The starting design was a 72-residue minibinder that laid five strands against a mannose-6-phosphate isomerase-like protein, a member of the cupin superfamily from Alphaproteobacteria. All structures here were computed, and the direction of every binding change was a prediction that no experiment checked.

Target sequence: MDDTTPGQDAKTAKASANAPRSSDTIRHPLMDVAARLSREAPFETVFESPEVSIELYAPVGADMQKPHDRDELYIIASGEGTFSRGDELVPFAQGDLLFVPAHVPHRFETFSDDFRTWVIFYGDKRGK

Starting design: LRERFEFLRGTTVEVPSKNGPKMVRIRVYVAPETNKVLKVMTDDDGNERSYLIYVDNGDLVIEEVDAEEVLR

A model of the two together, with the target as the first chain:
């Protein structure tokens, strides 16, 4: 109930060595970010820190991504299709969440023309 | 108890700082009914920051939250 002491900056201001620039709600409108994609770079990073990276990804034609060194969570922003992860093939639709452990081969095998997904990469690269 | 978050994965990363590298423990939880992601980061000094990450009508939303209240 005490909104007058929102973790007083004393507690939150010392949260990390790289104090976040934002302590409030941040919204990235899908269509604004999507407008910044290109065929050469069908992805756009909207948040970057040492421990997490978040991007919008919208492959064209074929999903050309390669296995990543970090764990990934996909949250489908628009569209539908099928997703392979290891030997598993999974259908997906808007709002679905897909988890891929680091280094696991994965691919969006089929997807609608309006397919776009947010990708959260988190954790440190192993061996660093 | 609005949403039930389940632990997904934890890891520790080394982060640069003014006083040399420091360790940050990251715990990630997912709410299977809403597909929201909670990321909880704790540094060597015990400072904690937590973010709720989700998609709302396609848009990405990031909210700073109190993990203790969310995980309650």
């Amino acid at each position: 109930m005490d909104d007058t002491t929102p973790g007083q900056d004393a507690k939150t201001a010392k949260a990390s060595a790289n104090a976040p620039r934002s302590s409030d709600t941040i919204r990235h409108p899908l269509m604004d970010v999507a407008a910044r994609l290109s065929r050469e770079a069908p992805f756009e990073t909207v948040f970057e820190s040492p421990e997490v990276s978040i991007e919008l990804y919208a492959p064209v034609g074929a999903d050309m991504q390669k296995p990543h060194d970090r764990d990934e969570l996909y949250i489908i922003a628009s569209g539908e299709g099928t997703f392979s992860r290891g030997d598993e093939l999974v259908p997906f639709a808007q709002g679905d969440l897909l988890f891929v452990p680091a280094h696991v081969p994965h691919r969006f095998e089929t997807f609608s023309d309006d397919f776009r997904t947010w990708v959260i990469f988190y954790g440190d690269k192993r061996g660093k | 108890l609005r949403e039930r978050f389940e632990f997904l994965r934890g890891t520790t990363v080394e982060v640069p700082s003014k006083n040399g590298p420091k360790m940050v423990r990251i715990r990630v939880y997912v709410a299977p009914e809403t597909n929201k992601v909670l990321k909880v980061m704790t540094d060597d000094d015990g400072n904690e920051r937590s973010y709720l990450i989700y998609v709302d009508n396609g848009d990405l939303v990031i909210e700073e939250v109190d993990a203790e209240e969310v995980l309650r």

The binder's fifth strand ran alongside a target strand, with L60 and I62 making backbone hydrogen bonds to target H28 and I26. Binder I53, V55 and L60 covered a hydrophobic patch formed by target I54, I75, W118 and I120, while D56 and D59 formed salt bridges with target R27. Across the sheet, the first strand reached target D71, L73, F99 and the loops around E51 and G123.

Each variant was compared with the reference, the best design up to that point. Residues belong to the binder unless marked as the target's.

The first variant combined V15N and I62G. V15 rested on target P50, and I62 paired through its backbone with target I26. Predicted binding was essentially unchanged, so the starting design remained the reference. N15 stayed on P50 and added a hydrogen bond to target E51. G62 kept the strand pairing, which uses only main-chain atoms.

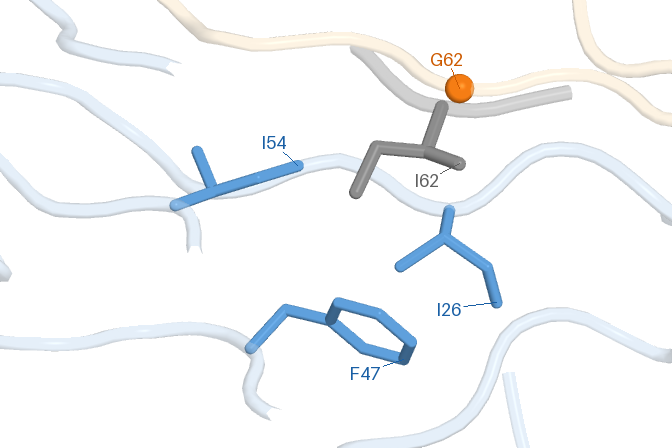
I62G near target I26, F47 and I54, with the old side chain in gray, the new residue in orange and target residues in blue. In every panel, a dashed line is a polar contact in that particular model; the description keeps to bonds found in a majority of the models.

R49T shortened a fourth-strand arginine that only grazed target S22. It made no appreciable difference to predicted binding and was set aside. T49 had no stable contact with the target, and the arginine had probably contributed little in this design.

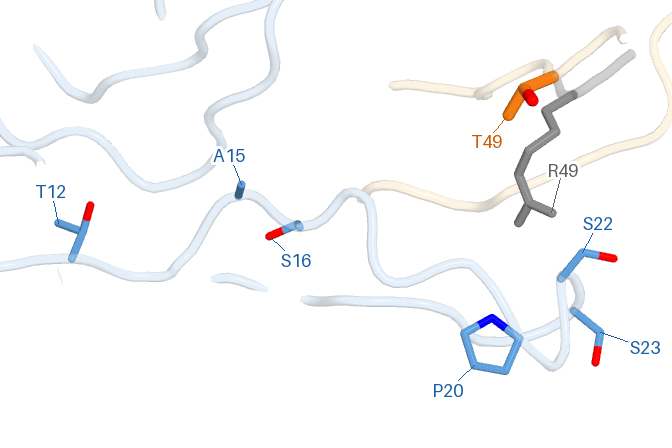
R49T with target P20, S22 and S23 among the residues drawn.

I62L and E64D both altered the fifth strand, where I62 paired with target I26 and E64 lay against target S23. The pair was predicted to leave binding about where it was, and the reference stood. L62 preserved the pairing and D64 extended it to the backbone of target D24, though to no evident benefit.

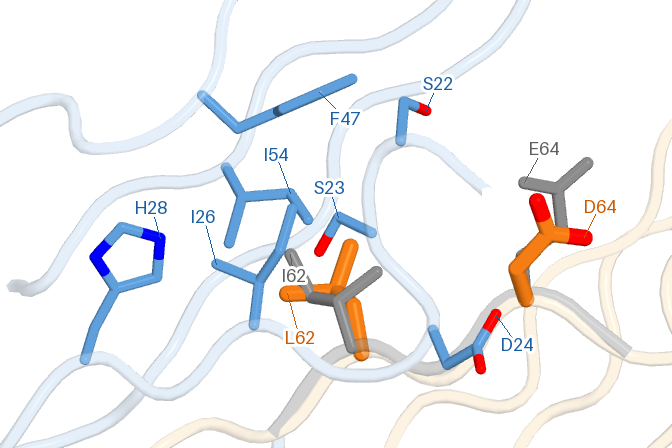
I62L and E64D near target S23, D24, I26 and F47.

T12V and Y51K replaced two residues at the margins of the interface: T12 brushed target D124, and Y51 brushed target S22. Together they were predicted to strengthen binding, and the variant became the reference. V12 made no lasting contact, K51 lightly touched target F47, and E64 now packed against target D24. These small shifts do not explain the gain. Valine favors strand conformations and may have steadied the binder, but neither edit was tested alone.

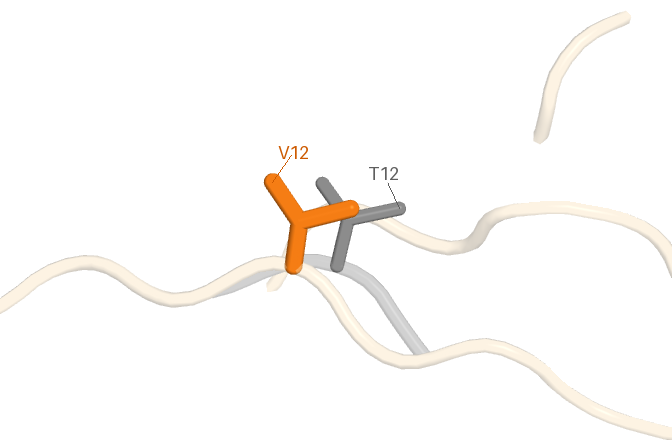
T12V, with no target residue close enough to be drawn.

V61I and I62L changed neighbors on the fifth strand, one resting on target R27 and the other backbone-bonded to target I26. The prediction showed no real change in binding, and neither edit was kept. I61 still lay on R27, and L62 held its pairing while joining K51 against target F47. The strand seemed indifferent to these swaps among similar hydrophobic side chains.

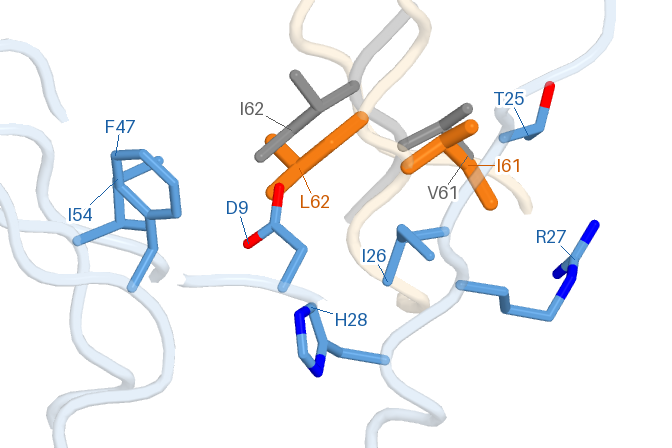
V61I and I62L near target I26, R27 and F47.

V13Y and R49Y introduced tyrosines at two sites. V13 sat against target E51, G123 and D124, and R49 just reached target E51. This variant was predicted to weaken binding and was dropped. Y13 retained the valine's partners and extended to target K128, while Y49 had no consistent contact. Since threonine had been tolerated at position 49, a bulky ring crowding the loops at position 13 was the likelier cause, although the edits were not separated.

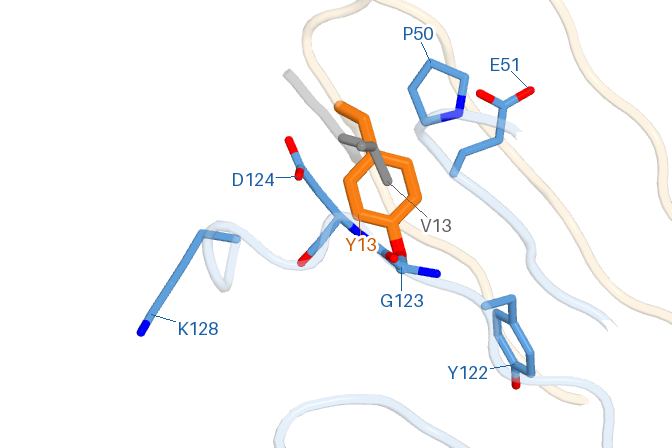
V13Y beside target E51, G123, D124 and K128.

Next came I26Y and D59F. Binder I26 packed against target E51. D59 lay on target R27 and P29, formed a salt bridge with R27 and hydrogen-bonded to the backbone of target L30. The edits were predicted to weaken binding sharply and were discarded. The variant had no reliable placement on the target, so its contacts could not be read. Phenylalanine cannot make the aspartate's side-chain hydrogen bonds, but a large ring at position 26 could also have disturbed the fit.

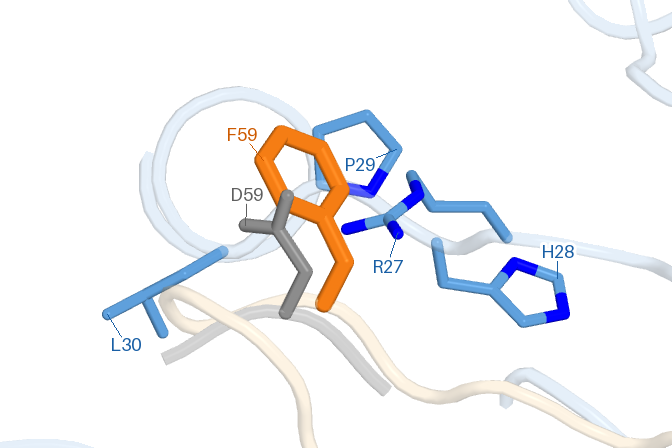
D59F overlaid on the reference pose, with target R27, P29 and L30.

L8V trimmed a first-strand leucine that touched target L73 and F99. On its own, this edit was predicted to weaken binding, so the leucine stayed. V8 reached F99 but no longer L73. Elsewhere, R9 met target Y122, N35 met target D96, and E64 came close to the like charge of target D24. The shorter side chain probably filled this hydrophobic spot less well and let the binder shift.

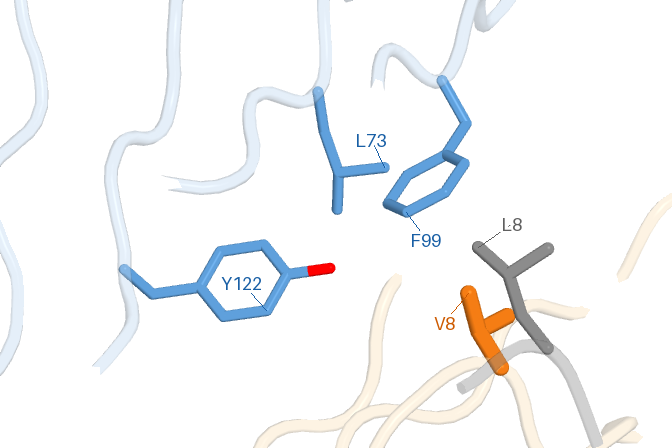
L8V near target L73, F99 and Y122.

I26F was paired with L60Y. Binder I26 touched target E51, while L60 was backbone-bonded to target H28 and nestled among target H28, I54 and W118. Binding was predicted to weaken severely, and the reference was retained. No trustworthy pose emerged. Tyrosine may have been too large and polar for the leucine's pocket, though this was also another heavy loss involving an aromatic residue at position 26.

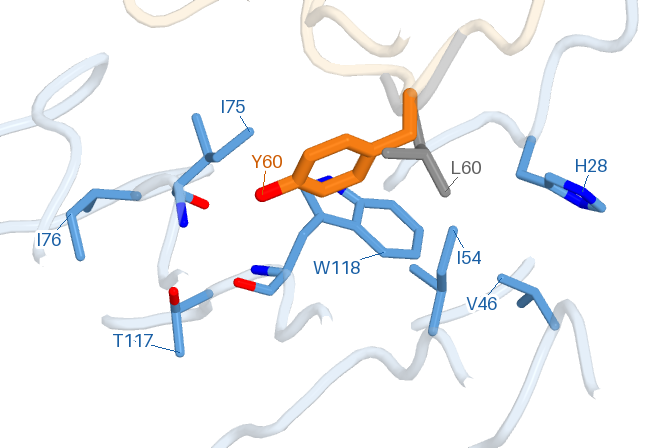
L60Y overlaid on the reference pose, with target H28, I54, I75 and W118.

M23Q changed a second-strand residue with no regular target contact. Its predicted effect on binding was negligible, and it was not carried forward. Q23 also stayed clear of the target, consistent with a position outside the interface.

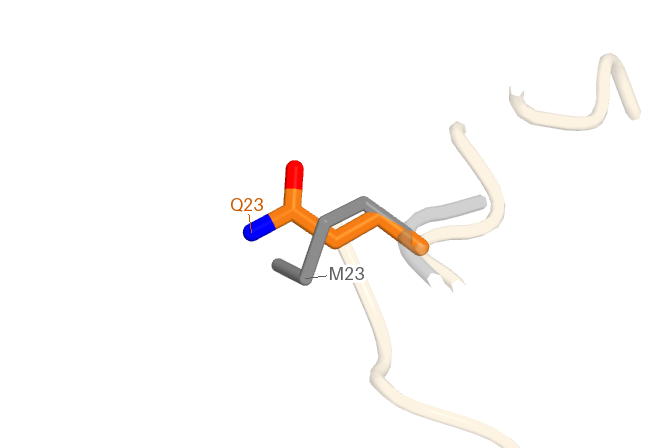
M23Q, with no target residue within drawing range.

N35I and L60T edited opposite sides of the sheet. N35 hydrogen-bonded to the backbone of target G95 and lay on target L97; L60 paired with target H28 and packed against target I54 and W118. The combination was predicted to weaken binding greatly and was rejected. The model could not place it with confidence. Isoleucine lacks the asparagine's hydrogen-bonding amide, and threonine would probably underfill the leucine's pocket, so either edit could have been responsible.

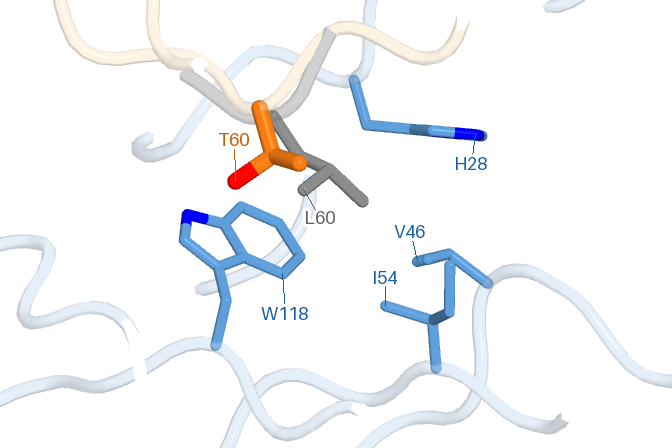
L60T overlaid on the reference pose, with target H28, V46, I54 and W118.

E64N removed the charge from a residue that, in this reference, both packed against target D24 and bonded to its backbone. Predicted binding held level, and E64 stayed. N64 kept the backbone bond without the packing, suggesting that the side chain mattered little at this end of the strand.

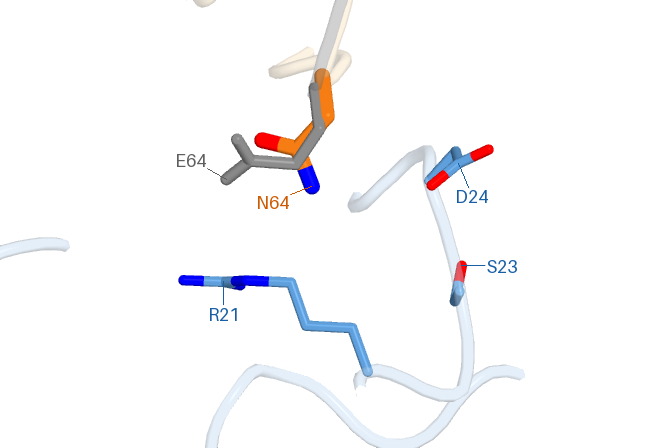
E64N near target R21, S23 and D24.

K51D and D59P were made together. K51 skimmed target F47, while D59 engaged target R27, P29 and the backbone of L30. A large weakening of binding was predicted, and neither edit was adopted. There was no dependable pose to inspect. Proline lacks a backbone NH and restricts the chain, which could have distorted the start of the pairing strand. The charge reversal at position 51 may also have contributed.

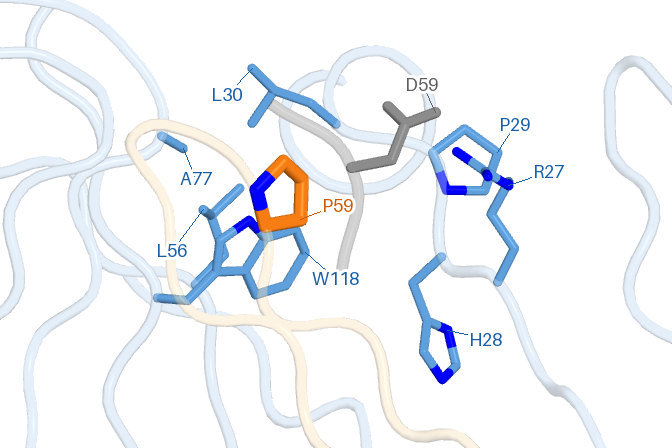
D59P overlaid on the reference pose, with target R27, H28, P29 and L30.

R9H and V13A both shortened first-strand side chains. R9 formed a salt bridge with target D71, and V13 touched target E51, G123 and D124. The pair was predicted to strengthen binding, making this variant the new reference. H9 gave up the salt bridge but packed against target D71, F99 and Y122 and hydrogen-bonded to Y122, while A13 rested on target G123.

Around them, T11 reached target Y122, V12 made a backbone hydrogen bond with target D124, and V15 met target E51. The smaller residues plausibly let the strand settle closer, which would fit the earlier loss with tyrosine at position 13, but the credit belonged to the pair. L8 also lost touch with target L73, so that contact alone may not explain the L8V result.

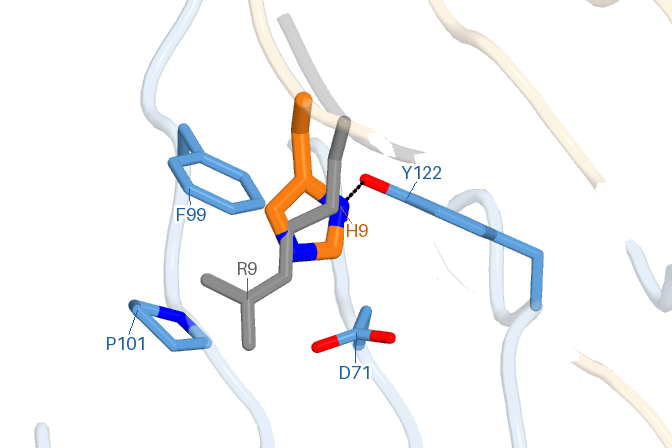
R9H among target D71, F99, P101 and Y122.

K39I replaced a third-strand lysine that lay on target V52 and, in the current reference, formed a salt bridge with target E51. This single edit was predicted to strengthen binding and was carried forward. I39 kept the contact with V52. R49 took over the salt bridge and V24 packed against E51, while binder I26 lost a contact with target Y122. Isoleucine probably suited the hydrophobic surface better, avoiding the cost of partly burying a charge while the arginine satisfied the glutamate.

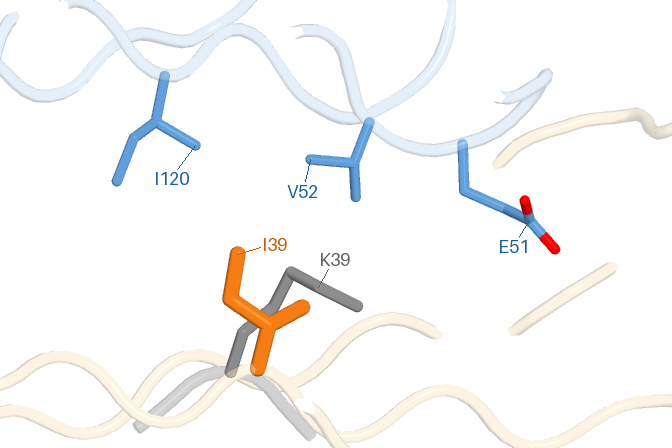
K39I near target E51, V52 and I120.

D59S and E63L removed acidic residues from the fifth strand. D59 had its links to target R27, P29 and L30, and E63 lay on target T25. Binding was predicted neither to strengthen nor to weaken appreciably, and the reference stood. S59 kept P29 and the hydrogen bond to the L30 backbone, while L63 moved onto target I26. The salt bridge from position 59 disappeared, along with packing by D56 and V61 on R27 and by P16 on target P50. That bridge therefore looked dispensable, and the hydrogen bond, which phenylalanine and proline side chains could not offer, may have mattered more.

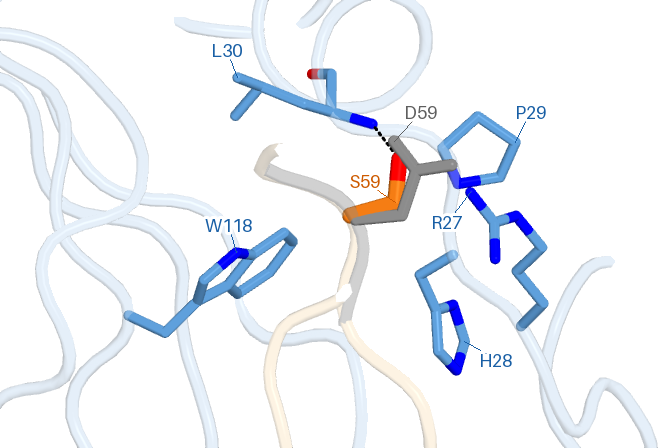
D59S beside target R27, P29 and L30.

E63D shortened the glutamate resting on target T25. Predicted binding scarcely moved, and the edit was left out. D63 added a hydrogen bond to T25, while P16 slipped off target P50. A hydrogen bond at the rim competes with water, which may be why it brought no gain.

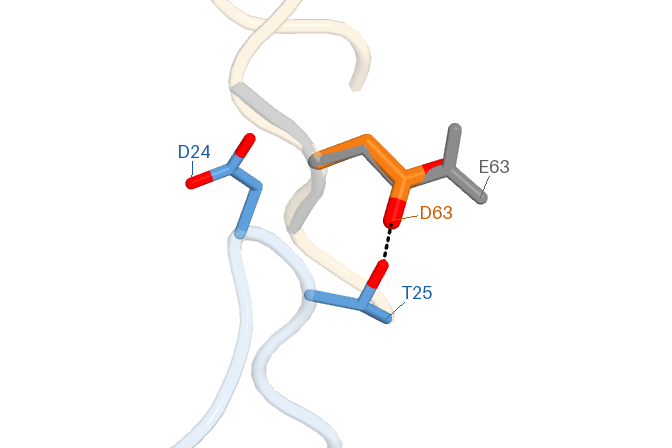
E63D near target D24 and T25.

E48K reversed the charge of a fourth-strand residue that had no persistent contact with the target. The variant matched the reference in predicted binding and did not replace it. K48 likewise found no partner, so its charge probably had little to act on.

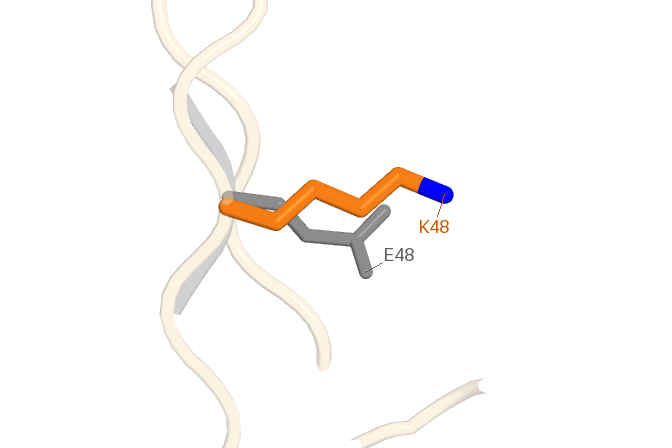
E48K, with no target residue near enough to show.

G58M and I62V involved residues whose backbones bonded to target W118 and I26, respectively. By now I62 also packed against target F47 and I54. No clear change in binding was predicted, and the reference was kept. Both backbone bonds survived, M58 reached target L30, and D56 gained a backbone hydrogen bond to target R27, while V62 lost the isoleucine's packing. The gains and losses may have cancelled, or each may have been minor.

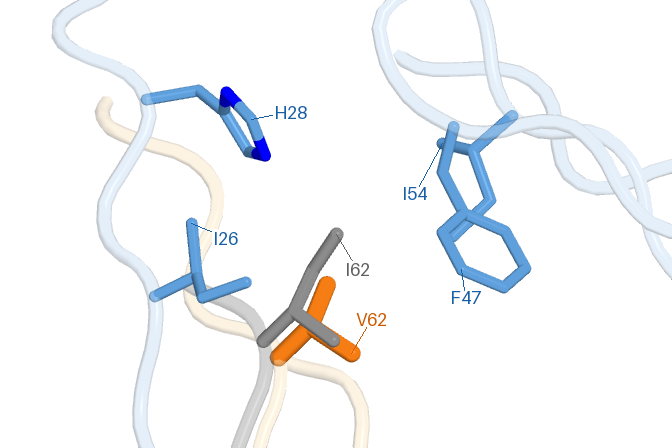
I62V near target I26, H28, F47 and I54.

The best design overall was the K39I variant, which carried R9H, T12V, V13A, K39I and Y51K. It was predicted to bind far more strongly than the starting design, with a confidently modelled interface.

Final design: LRERFEFLHGTVAEVPSKNGPKMVRIRVYVAPETNKVLIVMTDDDGNERSKLIYVDNGDLVIEEVDAEEVLR

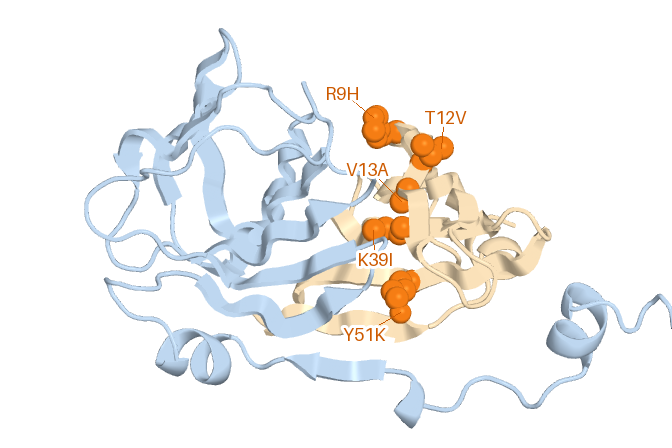
The final complex, with the target in pale blue, the binder in pale orange and the side chains that differ from the start as orange spheres.

For this target, the predictions favored backbone pairing with target D24, I26 and H28 next to a well-covered hydrophobic patch. I53, V55 and L60 provided that cover over target I54, I75, W118 and I120. Leucine was the safest choice at position 60, although its replacements were only tested alongside other edits. Position 59 appeared to need a small hydrogen-bonding side chain, aspartate or serine, facing the backbone of target L30. Side chains at positions 61 to 64 were forgiving as long as the pairing held.

Across the sheet, the predictions preferred leucine to valine at position 8 against target F99, and isoleucine to lysine at position 39 against target V52, with R49 available for target E51. They also favored histidine at position 9 beside target Y122 together with alanine at position 13 against target G123, and V12 together with K51.

The changes to avoid, each seen only in paired edits predicted to weaken binding, were aromatic residues at positions 13, 26, 59 and 60, proline at 59, threonine at 60, aspartate at 51 and loss of the N35 amide facing target G95. Extra hydrogen bonds at the rim and edits away from the interface brought no predicted advantage.